# Mutating a minibinder against a Gardnerella metallo-endopeptidase

The target was an ImmA/IrrE family metallo-endopeptidase from Gardnerella, possibly a single domain of it. The site combined strands and loops, with hydrophobic side chains bordered by basic ones.

Target sequence: MTLNDLYQEAAKQNITIRERNLPDGYYGIYYHPKRLIVLDEGLLEYQQKCALCHELVHAYYGDDGCFISTKAEIRARKVTALRLISLEDYKALEKIYSNMDYLIACELGVTLEILQDYKRYYLENLFCESTCYKPV

Starting minibinder, 68 residues: QEIEAAISAFRRDPDDSDENRRRIIEILQILIDIFEEDGDPERVTILRAYLSGVRSELEEIRVYEKPN

The two are predicted to dock like this:
Amino acid sequence: MTLNDLYQEAAKQNITIRERNLPDGYYGIYYHPKRLIVLDEGLLEYQQKCALCHELVHAYYGDDGCFISTKAEIRARKVTALRLISLEDYKALEKIYSNMDYLIACELGVTLEILQDYKRYYLENLFCESTCYKPV
Amino acid sequence: QEIEAAISAFRRDPDDSDENRRRIIEILQILIDIFEEDGDPERVTILRAYLSGVRSELEEIRVYEKPN
Repeated sequence: MTLNDLYQEAAKQNITIRERNLPDGYYGIYYHPKRLIVLDEGLLEYQQKCALCHELVHAYYGDDGCFISTKAEIRARKVTALRLISLEDYKALEKIYSNMDYLIACELGVTLEILQDYKRYYLENLFCESTCYKPV
Repeated sequence: QEIEAAISAFRRDPDDSDENRRRIIEILQILIDIFEEDGDPERVTILRAYLSGVRSELEEIRVYEKPN
């Protein structure tokens, strides 16, 4: 999964992507009324990939931009991690680097936060946790 | 709409932080700037009304505000 693949996905869904200097703690936002994603303009390519993937998950579920619920944010983090990291690649790199998460994340081309989300939610998936896109 | 819903919850549920309110204001201004550049005055008008509402609520709440 490349950054270019994610830009093409956004185009197919009629999603506009812009770049601006976002407030502290935001790598991206999704504004649903205009199907607009805004990415933080200081991001490196691998950070842009993670941020764009995350906002595309919000777009898929129709989540409300800057007022997203805790459940919707957890879902976006789970789906992003599982989209960007293959189990095969993770297992191979874990054997080489043995809990050196920074190096594993670098080789996977993802942020450390996405790798940590993958490790957390990979174990949860082993316990057959159901993924609901909209809780009742 | 969804911004208004969140603003309503903010007024009814004062456990939101000052940091969150300031972030909402910054985000609304960023969106306004984008739609001004794009020549979408209807969207700018909608977002300015939301921004004004959030600023008004911030002024009303700061007497009762609880810091983190």

The binder's second helix laid I27, I30, L31, I34 and F35 across a target patch including L22, P23, I29, Y31 and L36. Nearby, binder E37, D38 and D40 formed salt bridges with the target's R18, R20 and K34.

All structures and binding effects here were inferred by computation, not measured. Each mutant was built from, and compared with, the best design so far: the incumbent.

## E2Q+R23N+L31M

This mutant scored level with the start, which remained the incumbent. Binder N23 still lay against target P23 and Y26 but lacked arginine's hydrogen bond to the D24 backbone. Methionine kept leucine's contacts with target I29 and Y31, while Q2 found no steady partner.

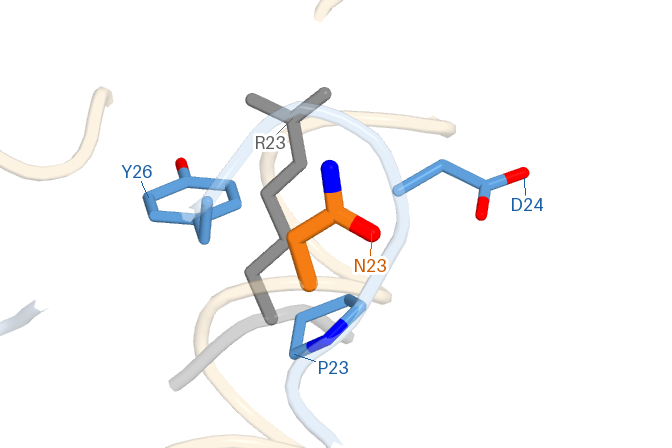
R23N beside target P23, D24 and Y26, with the old side chain gray, the new orange and the target's residues blue. These views use one predicted model apiece and draw its polar contacts as dashes; the text counts only contacts that most of the models share.

## I24V+E26R

The pair was predicted to be tolerated, without gain, and was not kept. Both positions retained their target partners, F67 and P23 respectively. The binder shifted, losing a hydrogen bond and a salt bridge at no evident net cost.

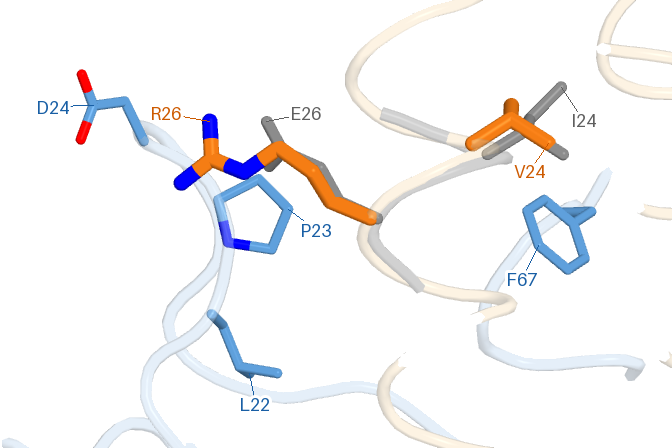
I24V and E26R with target L22, P23, D24 and F67.

## E2A+I3V+E26W

The calculation favored this mutant, making it the incumbent. Glutamate had touched target P23; tryptophan covered L22 too and hydrogen-bonded to the N21 backbone. A broad ring plausibly suited that nonpolar loop. Binder A2 and V3 made no steady contacts, but the binder moved and its A6 reached target H32, P33 and D64, so the credit could not be assigned.

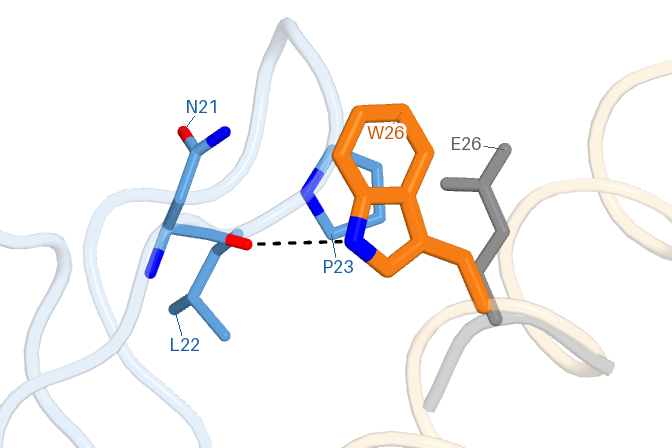
E26W with target N21, L22 and P23.

## Q1M+R21A

These mutations were predicted to be advantageous and were carried forward. Unlike glutamine, binder M1 settled against target Y26 and I29, its backbone hydrogen-bonding to the G28 and Y30 backbones and to E55 and E73. Binder A2 and V3 also gained contacts, while A6 lost its recent ones. Position 21 stayed off the interface, suggesting, without isolating the effect, that methionine anchored the N-terminus.

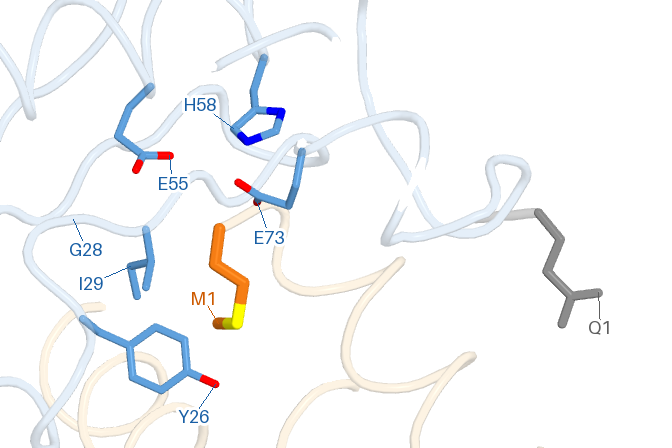
Q1M near target Y26, G28, I29, E55 and E73, with the old binder laid onto the new pose.

## A6N+F35N

This mutant scored below the incumbent. Binder F35 had spanned target Y31, K34 and L36, whereas the small, polar asparagine reached only K34; N6 had no steady partner. The binder also shifted and M1 lost hydrogen bonds, which may have mattered more.

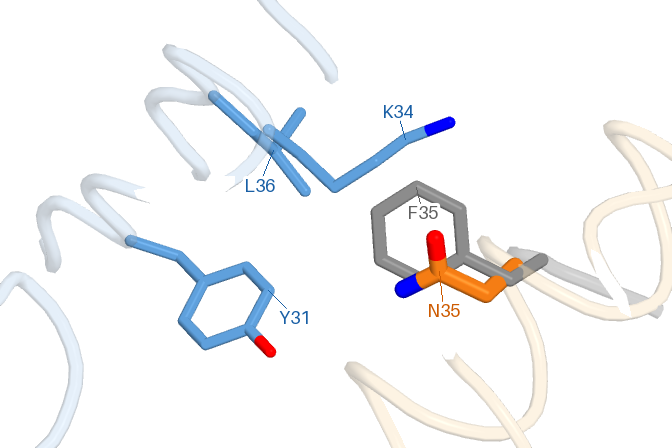
F35N with target Y31, K34 and L36.

## A2F+L31M

A weaker binder was expected from this pair. Alanine had fitted against target H58 and D63, but phenylalanine went to Y31, G65 and C66, and binder M1 left target Y26 and I29. Binder M31 kept target Y31 and added I29, so bulk at position 2 seemed the likelier problem.

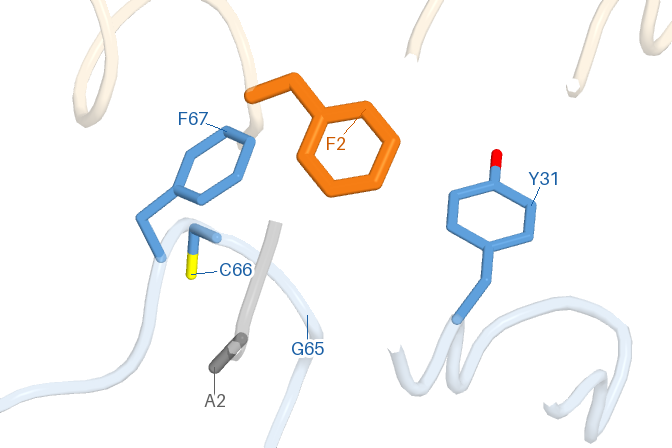
A2F near target Y31, G65, C66 and F67, with the old binder laid onto the new pose.

## I34K+E37L

The calculation strongly disfavored this mutant and could not place it reliably. Binder I34 had rested on target R18, R20 and L36, and E37 had paired with R20. Adding a positive charge while removing a negative one probably suited those arginines poorly.

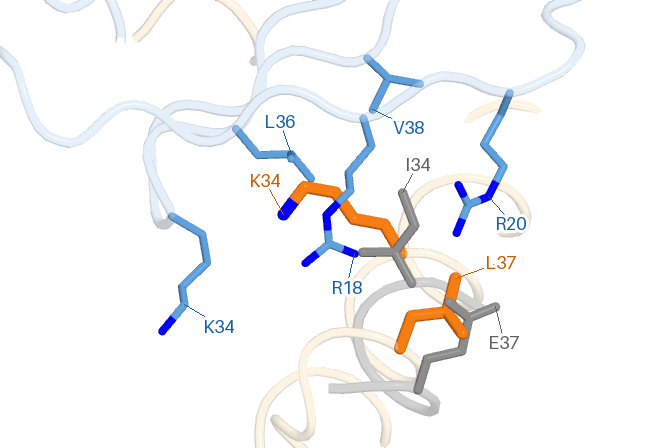
I34K+E37L laid onto the earlier design's pose, near target R18, R20 and L36.

## F35M+T45R

These mutations were predicted to be tolerated, leaving the incumbent in place. Binder R45 had no steady contact, and M35 kept only target K34. Asparagine had given up the same Y31 and L36 contacts, so that loss alone seemed not to explain the A6N+F35N result.

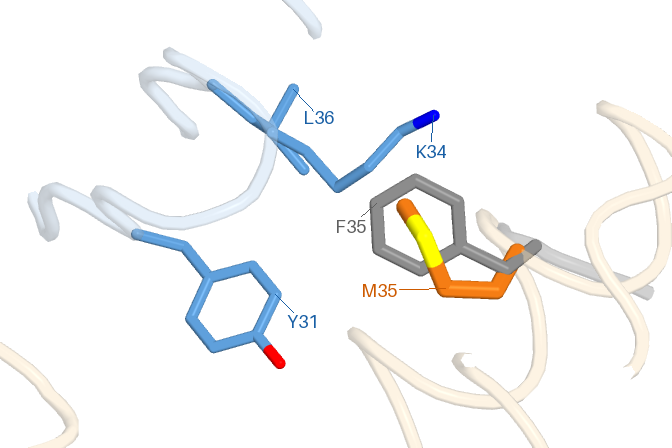
F35M with target Y31, K34 and L36.

## D38Y

This single mutation was predicted to be severely damaging, and no dependable binding arrangement emerged. Aspartate had formed a salt bridge with target R18. The lost charge, tyrosine's bulk or both could have been responsible.

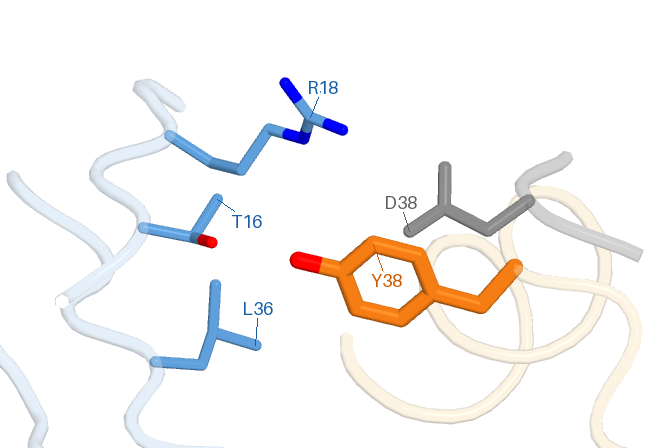
D38Y with target T16, R18 and L36.

## S8D+F35Y+L47F

The trio was disfavored by the calculation. Binder Y35 held target Y31 and K34 but lost L36, F47 stayed on Y31, and D8 lost serine's slight touch on G65. Binder A2, E4 and I34 also shed contacts, leaving no single culprit.

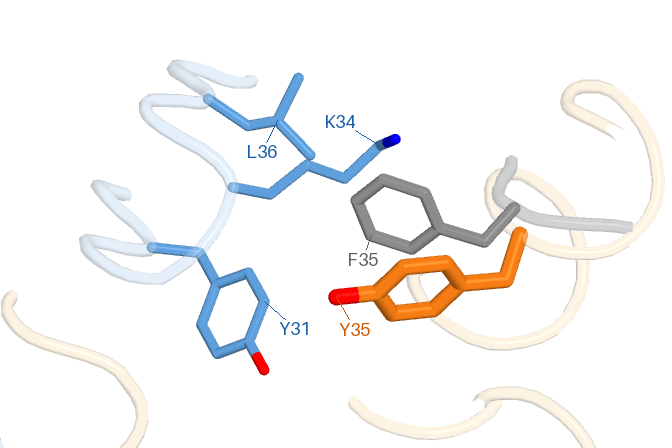
F35Y with target Y31, K34 and L36.

## S8K+R43A

This mutant scored about even with the incumbent and was not adopted. Alanine gave up arginine's hydrogen bond and packing with target Y31, while lysine leaned on target G65. Either binder R43 was dispensable or the gains offset its loss.

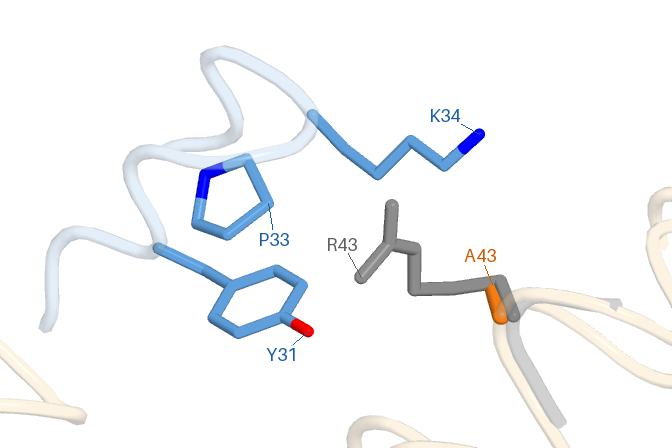
R43A with target Y31, P33 and K34.

## E4T+R43K

A far weaker binder was expected here. Binder E4 had lain across target Y31, P33 and D64; threonine retained only D64, and the binder's first three residues all lost contacts. Binder K43 lost target Y31, but so had the tolerated alanine, which pointed toward position 4.

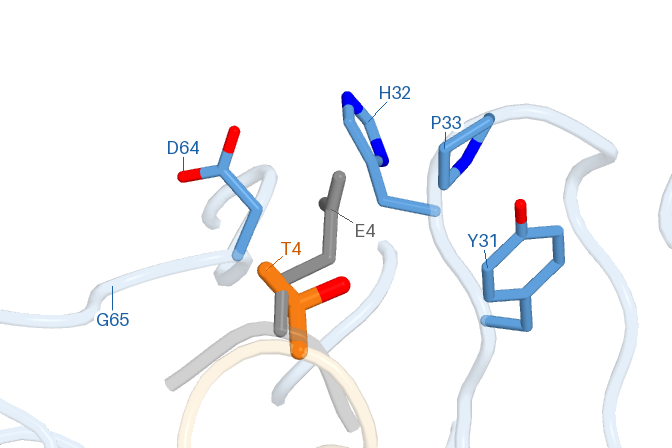
E4T with target Y31, P33 and D64.

## M1K

M1K scored below the incumbent. Lysine held none of methionine's contacts, even those made through the backbone, and binder V3 lost its backbone hydrogen bond to target Y30. A hydrophobic side chain on target Y26 and I29 apparently helped seat the whole segment.

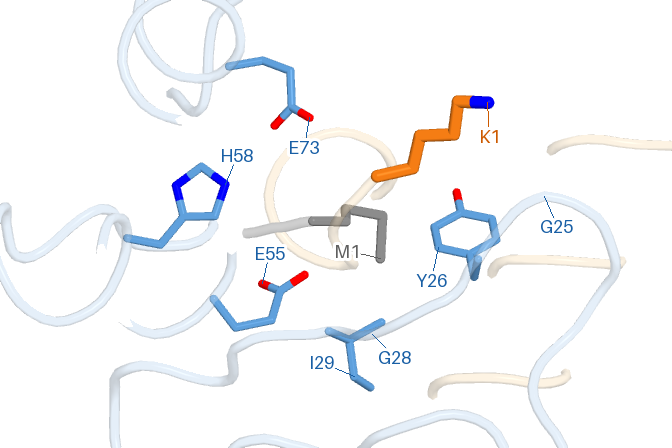
M1K with target Y26, G28, I29, E55 and E73.

## I34F

This mutation was predicted to be damaging. The ring still met target R18 and R20 but traded L36 for V38, and binder D38 lost its salt bridge to R18. The extra bulk may have disturbed that pairing.

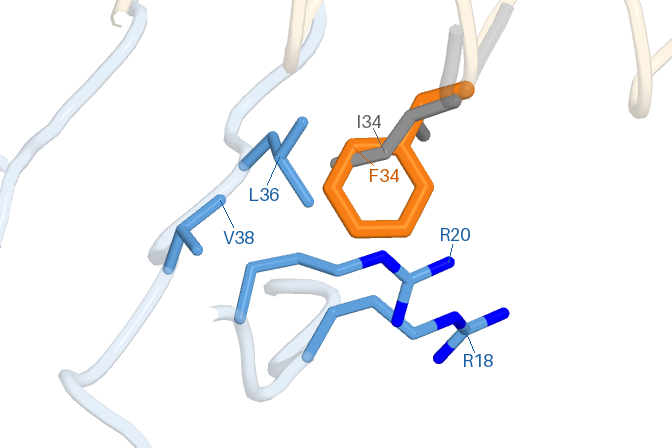
I34F with target R18, R20, L36 and V38.

## R23N

On its own, R23N scored above the incumbent and replaced it. Asparagine touched target P23 and Y26 as arginine had, so local contacts did not explain the gain. Elsewhere, binder E4 no longer held its charge close to target D64, possibly easing repulsion. The earlier tie involving R23N had come with other mutations and a different incumbent.

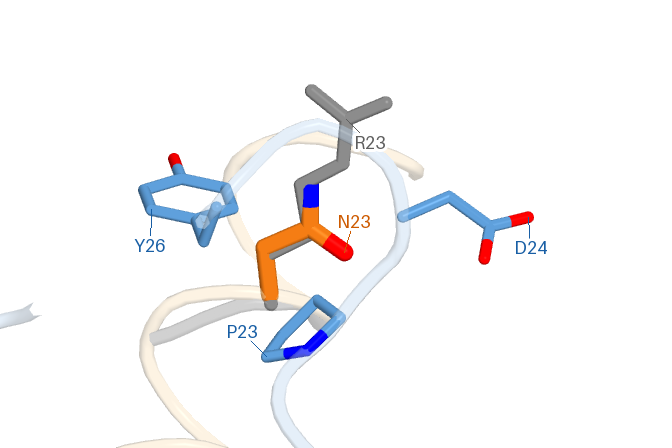
R23N with target P23, D24 and Y26.

## E4N

The calculation disfavored E4N. The shorter side chain left target Y31 and P33 and only grazed D64 and G65, while binder M1 and A2 lost hydrogen bonds to target E73. As with threonine, losing glutamate's reach seemed to loosen the N-terminus.

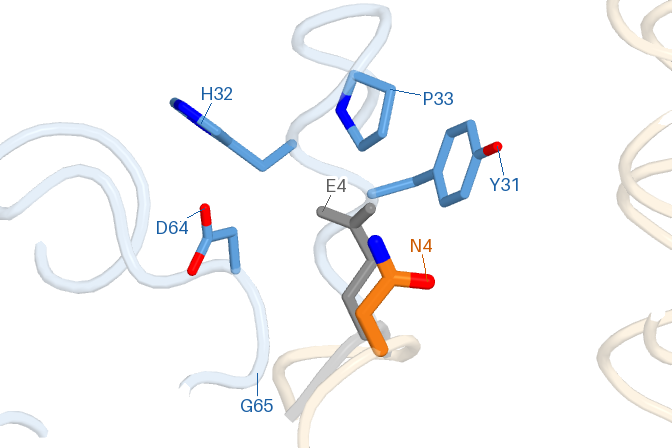
E4N with target Y31, P33, D64 and G65.

## A5M

This mutant was expected to be a weaker binder. Alanine had sat against target S69, whereas methionine merely brushed D64 and C66. The binder shifted and M1 lost target Y26, G28 and I29, suggesting too little room at position 5.

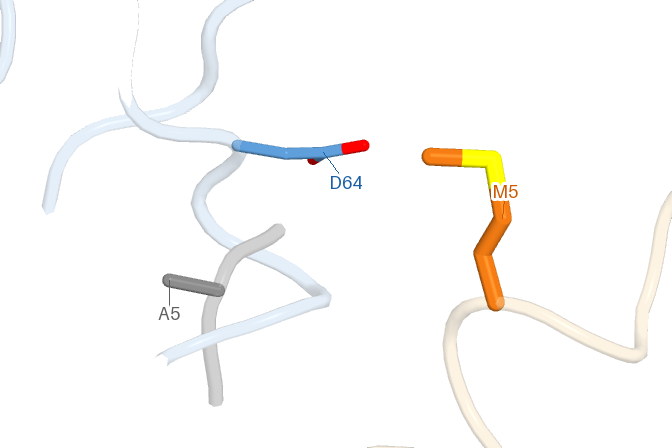
A5M near target D64, with the old binder laid onto the new pose.

## What this target wants from a binder

The best design carried Q1M+E2A+I3V+R21A+R23N+E26W. It scored far above the start, with a confidently predicted interface.

Final sequence: MAVEAAISAFRRDPDDSDENARNIIWILQILIDIFEEDGDPERVTILRAYLSGVRSELEEIRVYEKPN

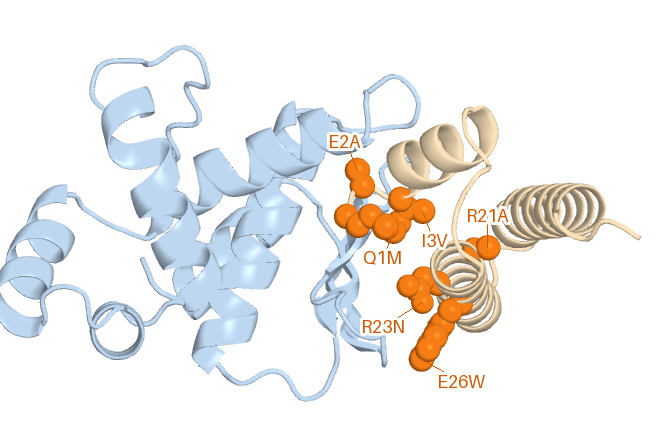
The final complex, with the target pale blue, the binder pale orange and side chains that differ from the start as orange spheres.

The predictions favored a binder N-terminus hydrogen-bonded along target G28 and Y30. That meant hydrophobic M1 and V3, small alanines at 2 and 5, and glutamate at 4. Mutants with lysine at 1, bulk at 2 or 5, or a shorter residue at 4 were disfavored.

On the binder's second helix, the favored design placed N23 and aromatic W26 against the target loop around P23, followed by aliphatic I27, I30, L31 and I34, with acidic E37 and D38 facing target R20 and R18. Binder positions 35 and 43 allowed some substitution. The predictions argued against a ring at 34, against trading acidity for positive charge or bulk near those arginines, and against changes that unseated the N-terminus.